# Nanobody designs against a MarR family regulator

The target is a MarR family transcriptional regulator from Comamonadaceae.

Target sequence: MTNIESIQKLIPITENALKVRDWERSNLPIEQSALALDLFLVIAYNTIKSKPLTLKLLFHTIDFSEAGIRKHLKRLLADGWCSLEGAEHDKRLRLVVAQPKMLNALTNYSEILKDAFGNKAQTV

Starting nanobody, numbered sequentially: QVQLVETGGGLVQPGGSLRLSCTASGFDLDEPLITWYRQAPGKQRELVAVIIPKVGITNYTDSVRGRFTISRDNTKNMVYLQMNSLKPEDTAVYYCNVIFSDSWGQGTQVTVSS

Backbone model:
Amino acid sequence: MTNIESIQKLIPITENALKVRDWERSNLPIEQSALALDLFLVIAYNTIKSKPLTLKLLFHTIDFSEAGIRKHLKRLLADGWCSLEGAEHDKRLRLVVAQPKMLNALTNYSEILKDAFGNKAQTV
Amino acid sequence: QVQLVETGGGLVQPGGSLRLSCTASGFDLDEPLITWYRQAPGKQRELVAVIIPKVGITNYTDSVRGRFTISRDNTKNMVYLQMNSLKPEDTAVYYCNVIFSDSWGQGTQVTVSS
Repeated sequence: MTNIESIQKLIPITENALKVRDWERSNLPIEQSALALDLFLVIAYNTIKSKPLTLKLLFHTIDFSEAGIRKHLKRLLADGWCSLEGAEHDKRLRLVVAQPKMLNALTNYSEILKDAFGNKAQTV
Repeated sequence: QVQLVETGGGLVQPGGSLRLSCTASGFDLDEPLITWYRQAPGKQRELVAVIIPKVGITNYTDSVRGRFTISRDNTKNMVYLQMNSLKPEDTAVYYCNVIFSDSWGQGTQVTVSS
């Protein structure tokens, strides 16, 4: 197998990756930011596991600056992707919870990923 | 084996109320996130209400907020959807499920028409 033939086998995989990136840009609230994608996924993941994170734990979980996380979190809150919910009367415990809008987007994202990589790699 | 049973649908006039019930069993997950969805004719199924176990936090889509209330009876493993101030656009088959589950019940038809 020549180097040219090995590189050409990468074309369809790379095309699917580019299509996924286009879909993310148009459909997820991530502004082409790796931080925003991590934030979206961490909030949604911990909500679906029924263990939403406190703000404190969110900042420890995402490996980016607190200033960067706050910027994107403020946008996600303002646009209704997630909400801050109180844990009873302890206002120091503010839980970051995905709204249905975010959960629906994650469902659609999982179908896009499966369409691009999952079914072709595993079932056909 | 996953089992999901929805009940309580029916025909109701605009402004009316219905209470849907969901029994969910057969999940291996500890305290699964059980949600209500709906699917109108020719449209994609959409998540409309969610309740997070133990903490009791509820969330809704904007179209039903203030009109629908999701609740859970942990002693009976049942989830409910109280639907008030029903509108013709609420007409759909309503399903409960664990989020990301591929197993669906038959649903319960809600029809809002004068």

All structures and binding effects here are computed estimates that experiments would need to confirm.

## CDR3 and the target's helices

When the binder underwent Ile99Phe, its complex with the target was predicted to form more readily. In CDR3, Ile99 had packed against the target's Ile48 and Leu103. The phenylalanine kept both and reached Leu106, suggesting that the larger ring covered this hydrophobic patch better. Nearby contacts shifted too, with the binder's Glu31 gaining a backbone hydrogen bond to the target's Ser50. This design became the parent.

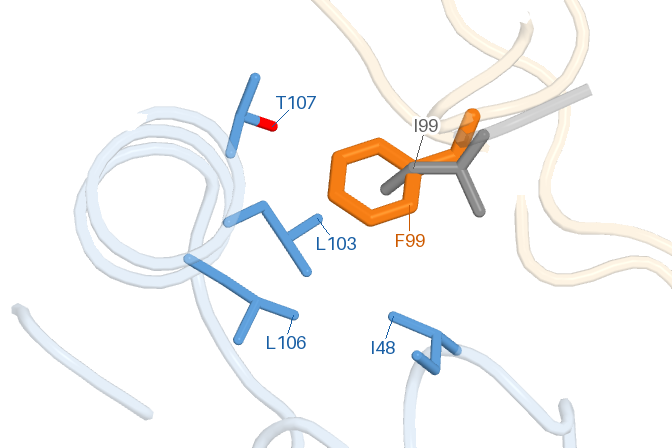
Ile99Phe, with the old side chain gray, the new one orange, and target residues Ile48, Leu103, Leu106 and Thr107 blue. Each close-up shows one of several predicted models, with close polar atoms joined by dashes; only those that persist from model to model count as bonds in the text.

The Phe100His variant seemed, in the prediction, to bind about as strongly as the parent. The binder's Phe100 had rested on the target's Ser110, whereas histidine found no lasting contact. That packing apparently contributed little, and the parent stayed.

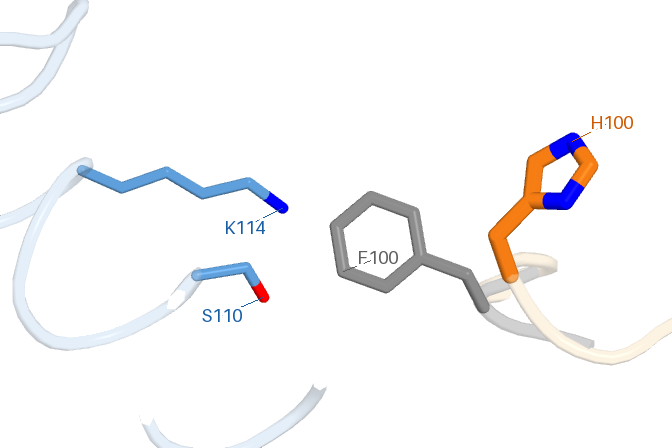
Phe100His with target residues Ser110 and Lys114.

## CDR2 and CDR3 around Ile48 and Ser50

By the model's reckoning, the variant with Lys54Tyr and Asp102Gln was a weaker binder than the parent. In CDR2, Lys54 had packed on the target's Ser50, but tyrosine gave this up and only grazed the target's His89. In CDR3, Gln102 brushed the target's Lys114, where aspartate had made no stable contact. Losing the Ser50 contact at position 54 may have mattered, though the pair could not be separated. Neither was kept.

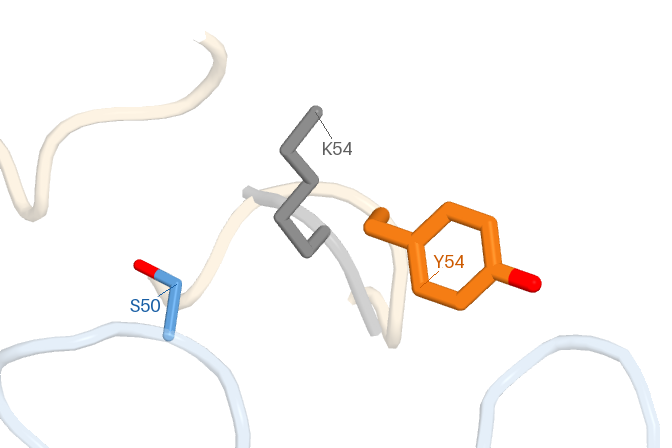
Lys54Tyr with target residue Ser50.

Taken together, Ile52Trp and Phe99Val appeared to strongly disfavor predicted binding. The binder's Ile52 had sat against the target's Ser50, and its Phe99 on the hydrophobic patch, but this variant could not be placed reliably. Tryptophan may have crowded one site, or valine underfilled the other. Both were discarded.

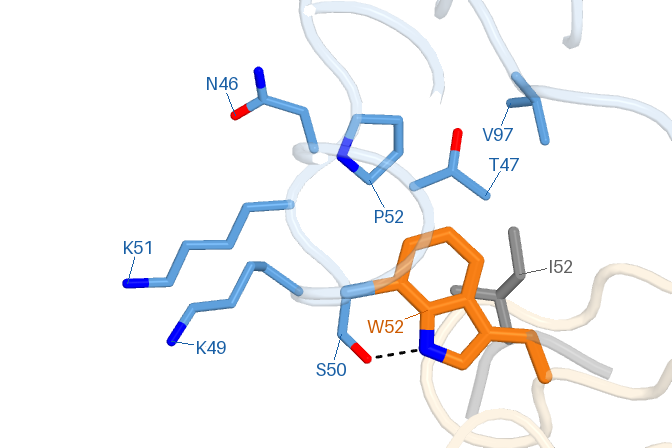
Ile52Trp with target residues including Thr47, Ser50, Pro52 and Val97.

Computed affinity following Pro32Leu and Phe99Pro turned out lower. The binder's Pro99 held on to the target's Ile48 but missed Leu103 and Leu106, a plausible cost of its small ring. In CDR1, Leu32 made only glancing contacts, much as proline had. The binder's Leu33 gained a backbone hydrogen bond with the target's Ile48, while Glu31 lost its bond to Ser50. The parent stood.

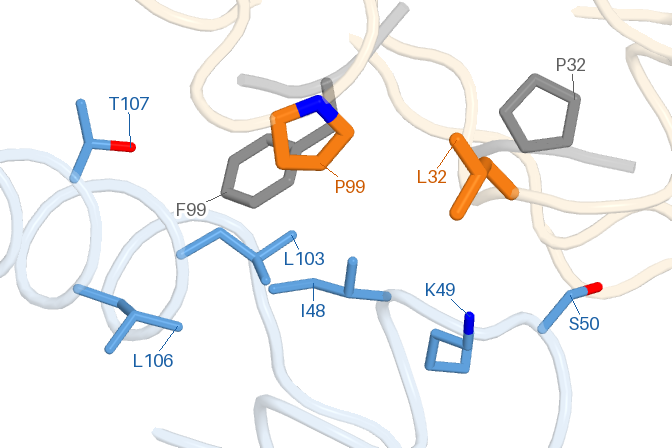
Phe99Pro and Pro32Leu with target residues Ile48, Lys49, Ser50, Leu103, Leu106 and Thr107.

For Phe99Leu, the predicted effect on binding was very unfavorable. Where the ring had spanned the target's Ile48, Leu103 and Leu106, leucine left no trustworthy complex to inspect. Hydrophobicity alone was apparently not enough, although the contacts did not explain why leucine fared so poorly when the starting isoleucine had been tolerated. Phe99 stayed.

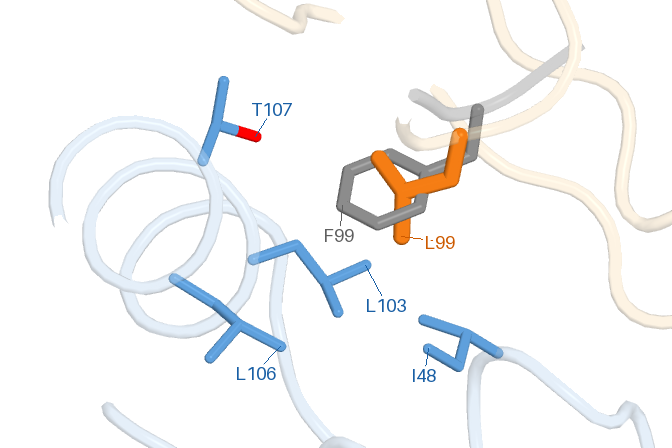
Phe99Leu with target residues Ile48, Leu103, Leu106 and Thr107.

## CDR1 beside Ile48

With Pro32Ser and Leu33Ala in the binder, the complex was predicted to form far more readily. Pro32 had merely skimmed the target's Ser50, whereas serine hydrogen-bonded to the backbone of the target's Ile48. Leu33 had packed on the target's Thr47, Ile48, Ser50 and Leu103. Alanine kept only Ile48, but added a backbone-to-backbone hydrogen bond with it.

Elsewhere, the binder's Tyr37 gained a hydrogen bond to the target's Thr107, its Ile52 reached Thr47, and its Lys54 made a backbone hydrogen bond to Ser50. Less bulk in CDR1 may have let the surfaces settle closer, though neither change was tested alone. This became the new parent.

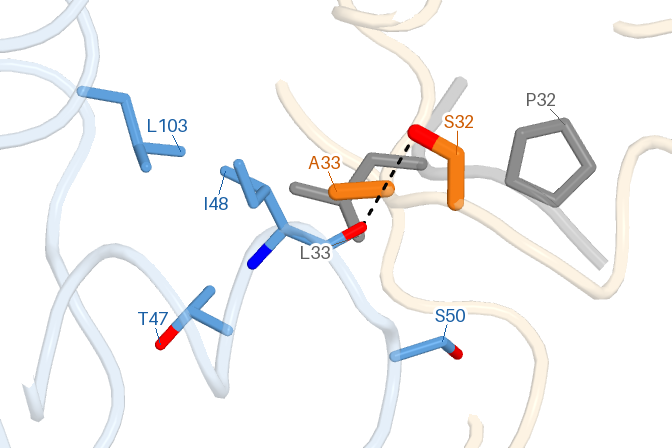
Leu33Ala and Pro32Ser with target residues Thr47, Ile48, Ser50 and Leu103.

## CDR2 and the Ser50 loop

It seemed from the model that the Ile52Leu variant bound far less strongly than the parent. The binder's Ile52 had nestled against the target's Thr47 and Ser50, but with leucine no dependable binding arrangement emerged. The two side chains are isomers, so the site probably depended on shape, with isoleucine branching closer to the backbone. The change was dropped.

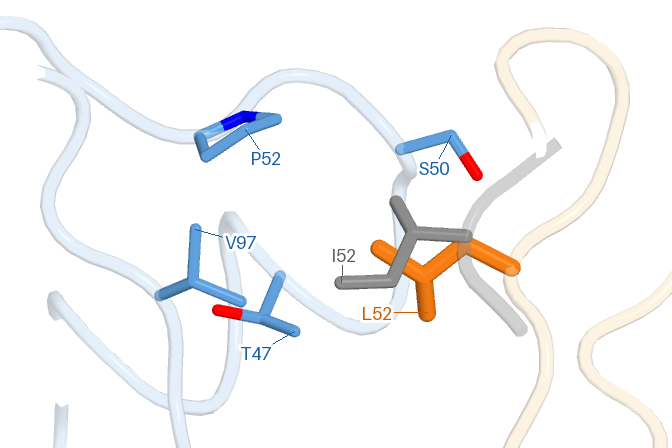
Ile52Leu with target residues Thr47, Ser50, Pro52 and Val97.

The model rated the variant with Ser32Gly, Ile52Leu, Pro53Leu and Asp102Ser a much weaker binder than the parent. Here the binder's Leu52 did settle on the target's Thr47, Ser50 and Pro52, and its Leu53 made a backbone hydrogen bond to Ser50. However, Gly32 lacked serine's bond to the target's Ile48, and the binder's Val55 came away from Ala87 and Leu95. Position 102 remained marginal. Ile52Leu was a likely contributor, given its result alone, and none of these changes was kept.

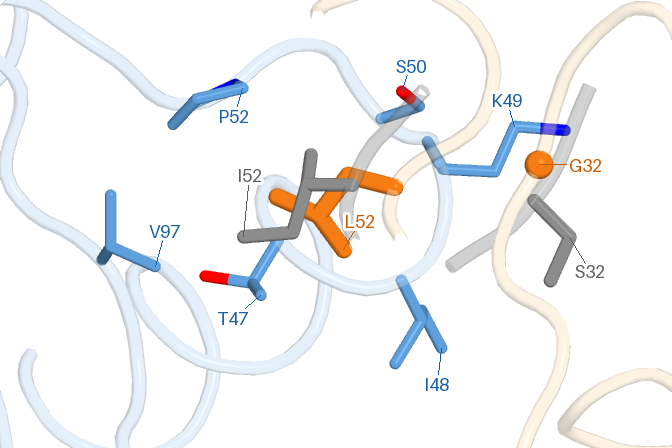
Ile52Leu and Ser32Gly with target residues including Thr47, Ile48, Ser50 and Pro52.

Taken as a group, Ile34Leu, Lys54Arg, Phe100His and Ser101Asp appeared to favor binding in the model. The binder's Arg54 repeated lysine's contacts, including the backbone hydrogen bond to the target's Ser50 and the like-charge approach to Lys51. His100 gave up phenylalanine's packing on the target's Lys49, and binder positions 34 and 101 had no consistent contact before or after.

The gains lay in the framework, where Tyr37 packed on the target's Thr107 and Leu47 made a backbone hydrogen bond to Asn104, while CDR1's Ser32 lost its bond to Ile48. The changed residues' own contacts did not explain the improvement. All four were carried into the new parent.

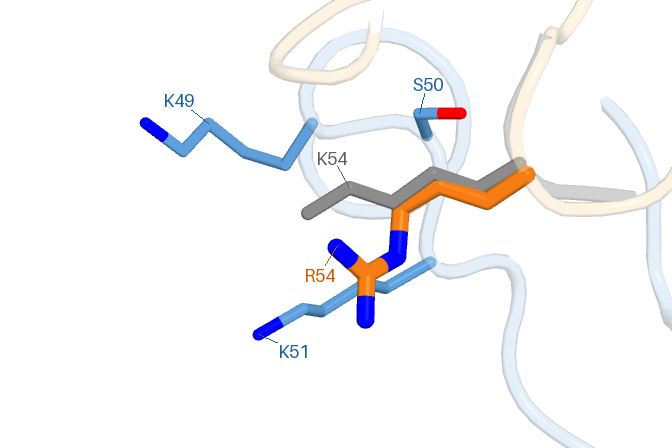
Lys54Arg with target residues Lys49, Ser50 and Lys51.

## CDR2 and the target's strands

Predicted affinity following Ile52Thr, Pro53Tyr, Gly56Asn and Asn59Phe turned out far lower, with no credible placement of the binder. In the parent, Asn59 had hydrogen-bonded to the target's Glu85 and Gln99, which a phenylalanine side chain cannot do. Threonine also put a smaller, polar group at binder position 52, while Pro53 and Gly56 had made only slight contact but may have shaped CDR2. The causes could not be separated, and the parent stayed.

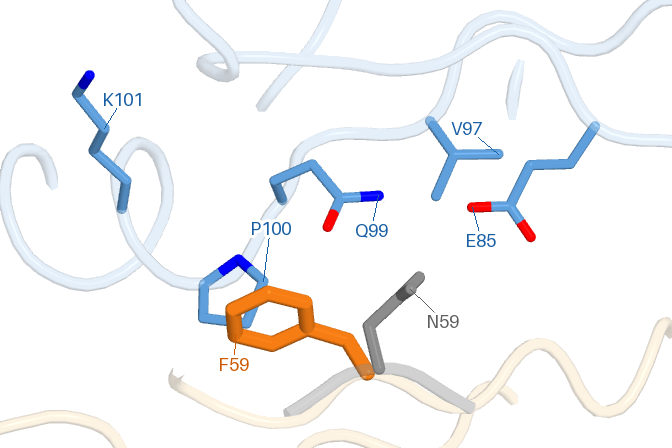
Asn59Phe, laid onto the parent's pose, with target residues including Glu85, Gln99 and Pro100.

For Ser32Arg, Val55Gly, Ile57Leu and Phe99Trp together, the computed verdict was strongly unfavorable, and the binding geometry was uncertain. The binder's Val55 had packed on the target's Pro52, Ala87 and Leu95 and shared a backbone hydrogen bond with Glu88, while its Ile57 lay on Glu85 and Val97. Glycine removed one side chain and leucine reshaped the other. The larger residues at binder positions 32 and 99 might also have crowded the target's Ile48. The set was discarded.

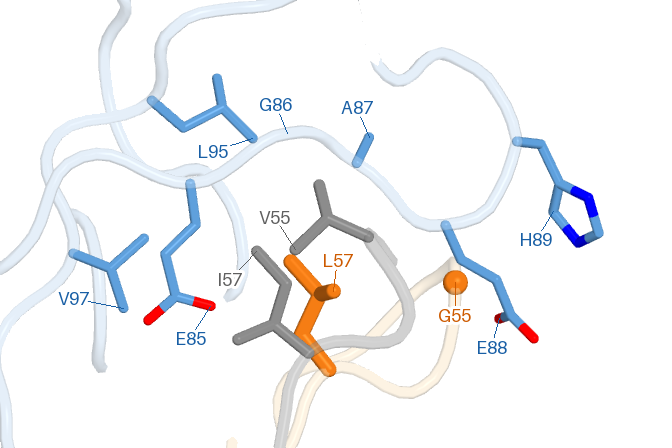
Ile57Leu and Val55Gly, laid onto the parent's pose, with target residues including Glu85, Ala87, Glu88, Leu95 and Val97.

## The binder loops around Thr47 to Lys51

When the binder underwent Ile52Asn and Pro53Lys, the complex was expected to form far less readily, and no convincing structure emerged. Asparagine replaced the hydrocarbon that had packed on the target's Thr47 and Ser50. Lysine replaced a lightly contacting proline and may have brought more positive charge near the target's Lys51. Neither was adopted.

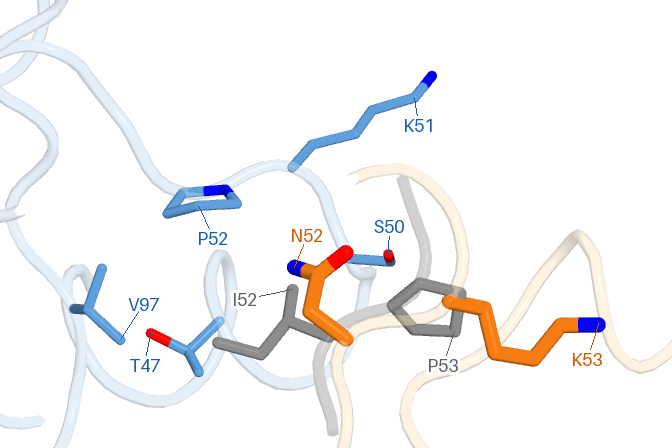
Ile52Asn and Pro53Lys, laid onto the parent's pose, with target residues including Thr47, Ser50 and Lys51.

The variant with Glu31Ala and Pro53Tyr seemed, by computation, to bind much less strongly than the parent. The binder's Ala31 skimmed the target's Ile48 to Ser50 as glutamate had, and Tyr53 lost proline's faint contact with Ser50. Backbone hydrogen bonding to Ser50 shifted from the binder's Arg54 to its Ser32 and Ala33, and its Val55 left the target's Ala87. Proline may have been holding CDR2 in shape, though Glu31Ala could share the blame. The parent remained.

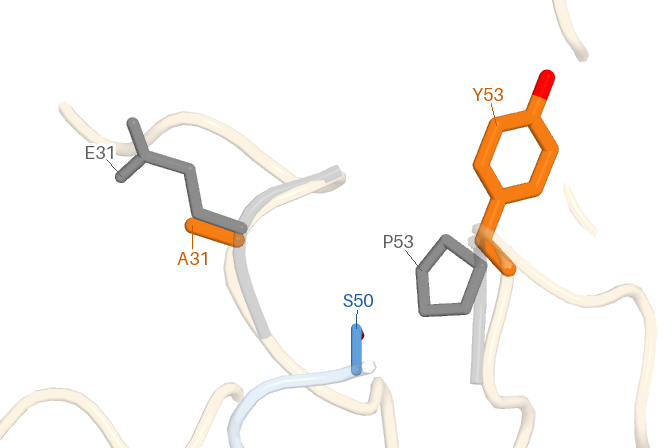
Glu31Ala and Pro53Tyr with target residue Ser50.

By the model's reckoning, the variant with Ser32Gly, Arg54Ser, Phe99Val and Asp101Ser was about as good a binder as the parent. The binder's Ser54 kept the backbone hydrogen bond to the target's Ser50, added side-chain bonds to it, and removed the like-charge pairing with Lys51. Val99 only grazed the target's Ile48, on which phenylalanine had packed, and binder positions 32 and 101 stayed peripheral. Gains and losses may have cancelled, or Phe99 may have mattered less now that it packed on Ile48 alone. The parent was retained.

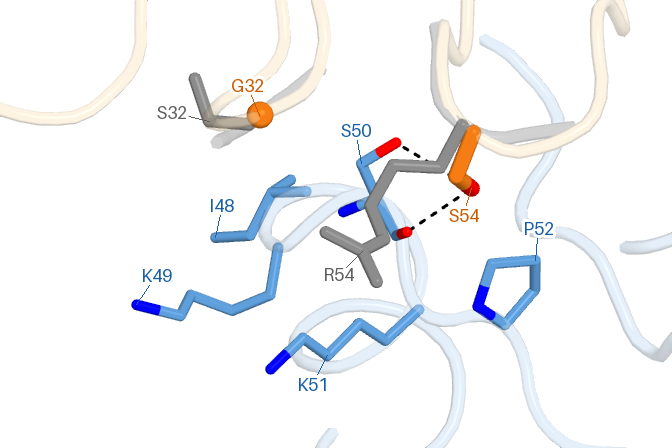
Arg54Ser and Ser32Gly with target residues Ile48, Lys49, Ser50, Lys51 and Pro52.

In combination, Glu31Val, Ile52Leu, Ile57Val and Phe99Tyr appeared highly unfavorable to modelled binding, leaving no reliable complex. The binder's Glu31 had been marginal, but valine shortened the side chain lying on the target's Glu85 and Val97, and tyrosine added a hydroxyl to the ring beside Ile48. Ile52Leu had already been costly alone, so the others could not be judged. None was kept.

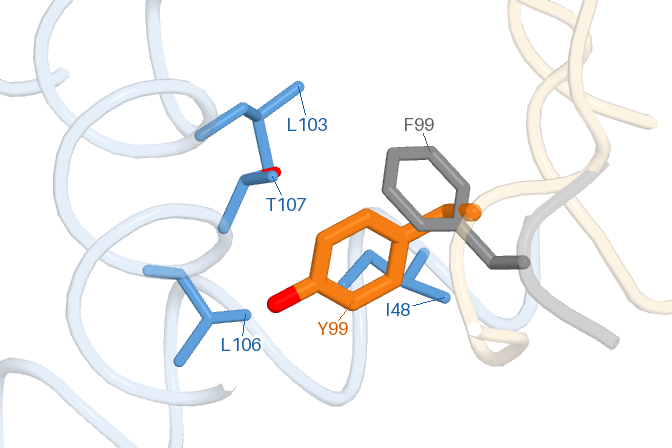
Phe99Tyr, laid onto the parent's pose, with target residues Ile48, Leu103, Leu106 and Thr107.

## The whole interface

The best design combined Pro32Ser, Leu33Ala, Ile34Leu, Lys54Arg, Ile99Phe, Phe100His and Ser101Asp. It was predicted to bind far better than the starting nanobody, with a confidently modelled interface.

Its sequence: QVQLVETGGGLVQPGGSLRLSCTASGFDLDESALTWYRQAPGKQRELVAVIIPRVGITNYTDSVRGRFTISRDNTKNMVYLQMNSLKPEDTAVYYCNVFHDDSWGQGTQVTVSS

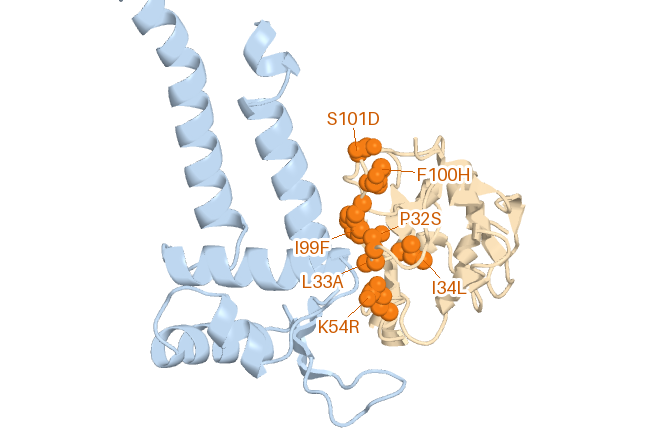
The final complex, with the target pale blue, the binder pale orange, and side chains that differ from the start as orange spheres.

Around the target's Ile48, the predictions favor a compact CDR1, with the binder's Ser32 and Ala33 as a pair, and phenylalanine at binder position 99. In the best design, the binder's hydrophobic Leu47 and Val50 covered the target's Leu103, and its Tyr37 offered Thr107 both a ring and a hydrogen bond.

In CDR2, they favor keeping Ile52 against the target's Thr47 and Ser50, with Pro53 beside it. Binder position 54 held its backbone bond to Ser50 as lysine, arginine or serine. Branched, hydrophobic Val55 and Ile57 and polar Asn59 matched the target's surface around Glu85, Leu95, Val97 and Gln99, although they were changed only in groups. Binder position 100 needed no lasting contact.

The predictions argue most clearly against replacing the binder's Ile52, even with leucine, since every design that did so fared far worse. Replacing Pro53, always tried alongside other changes, and putting leucine at binder position 99 also look best avoided.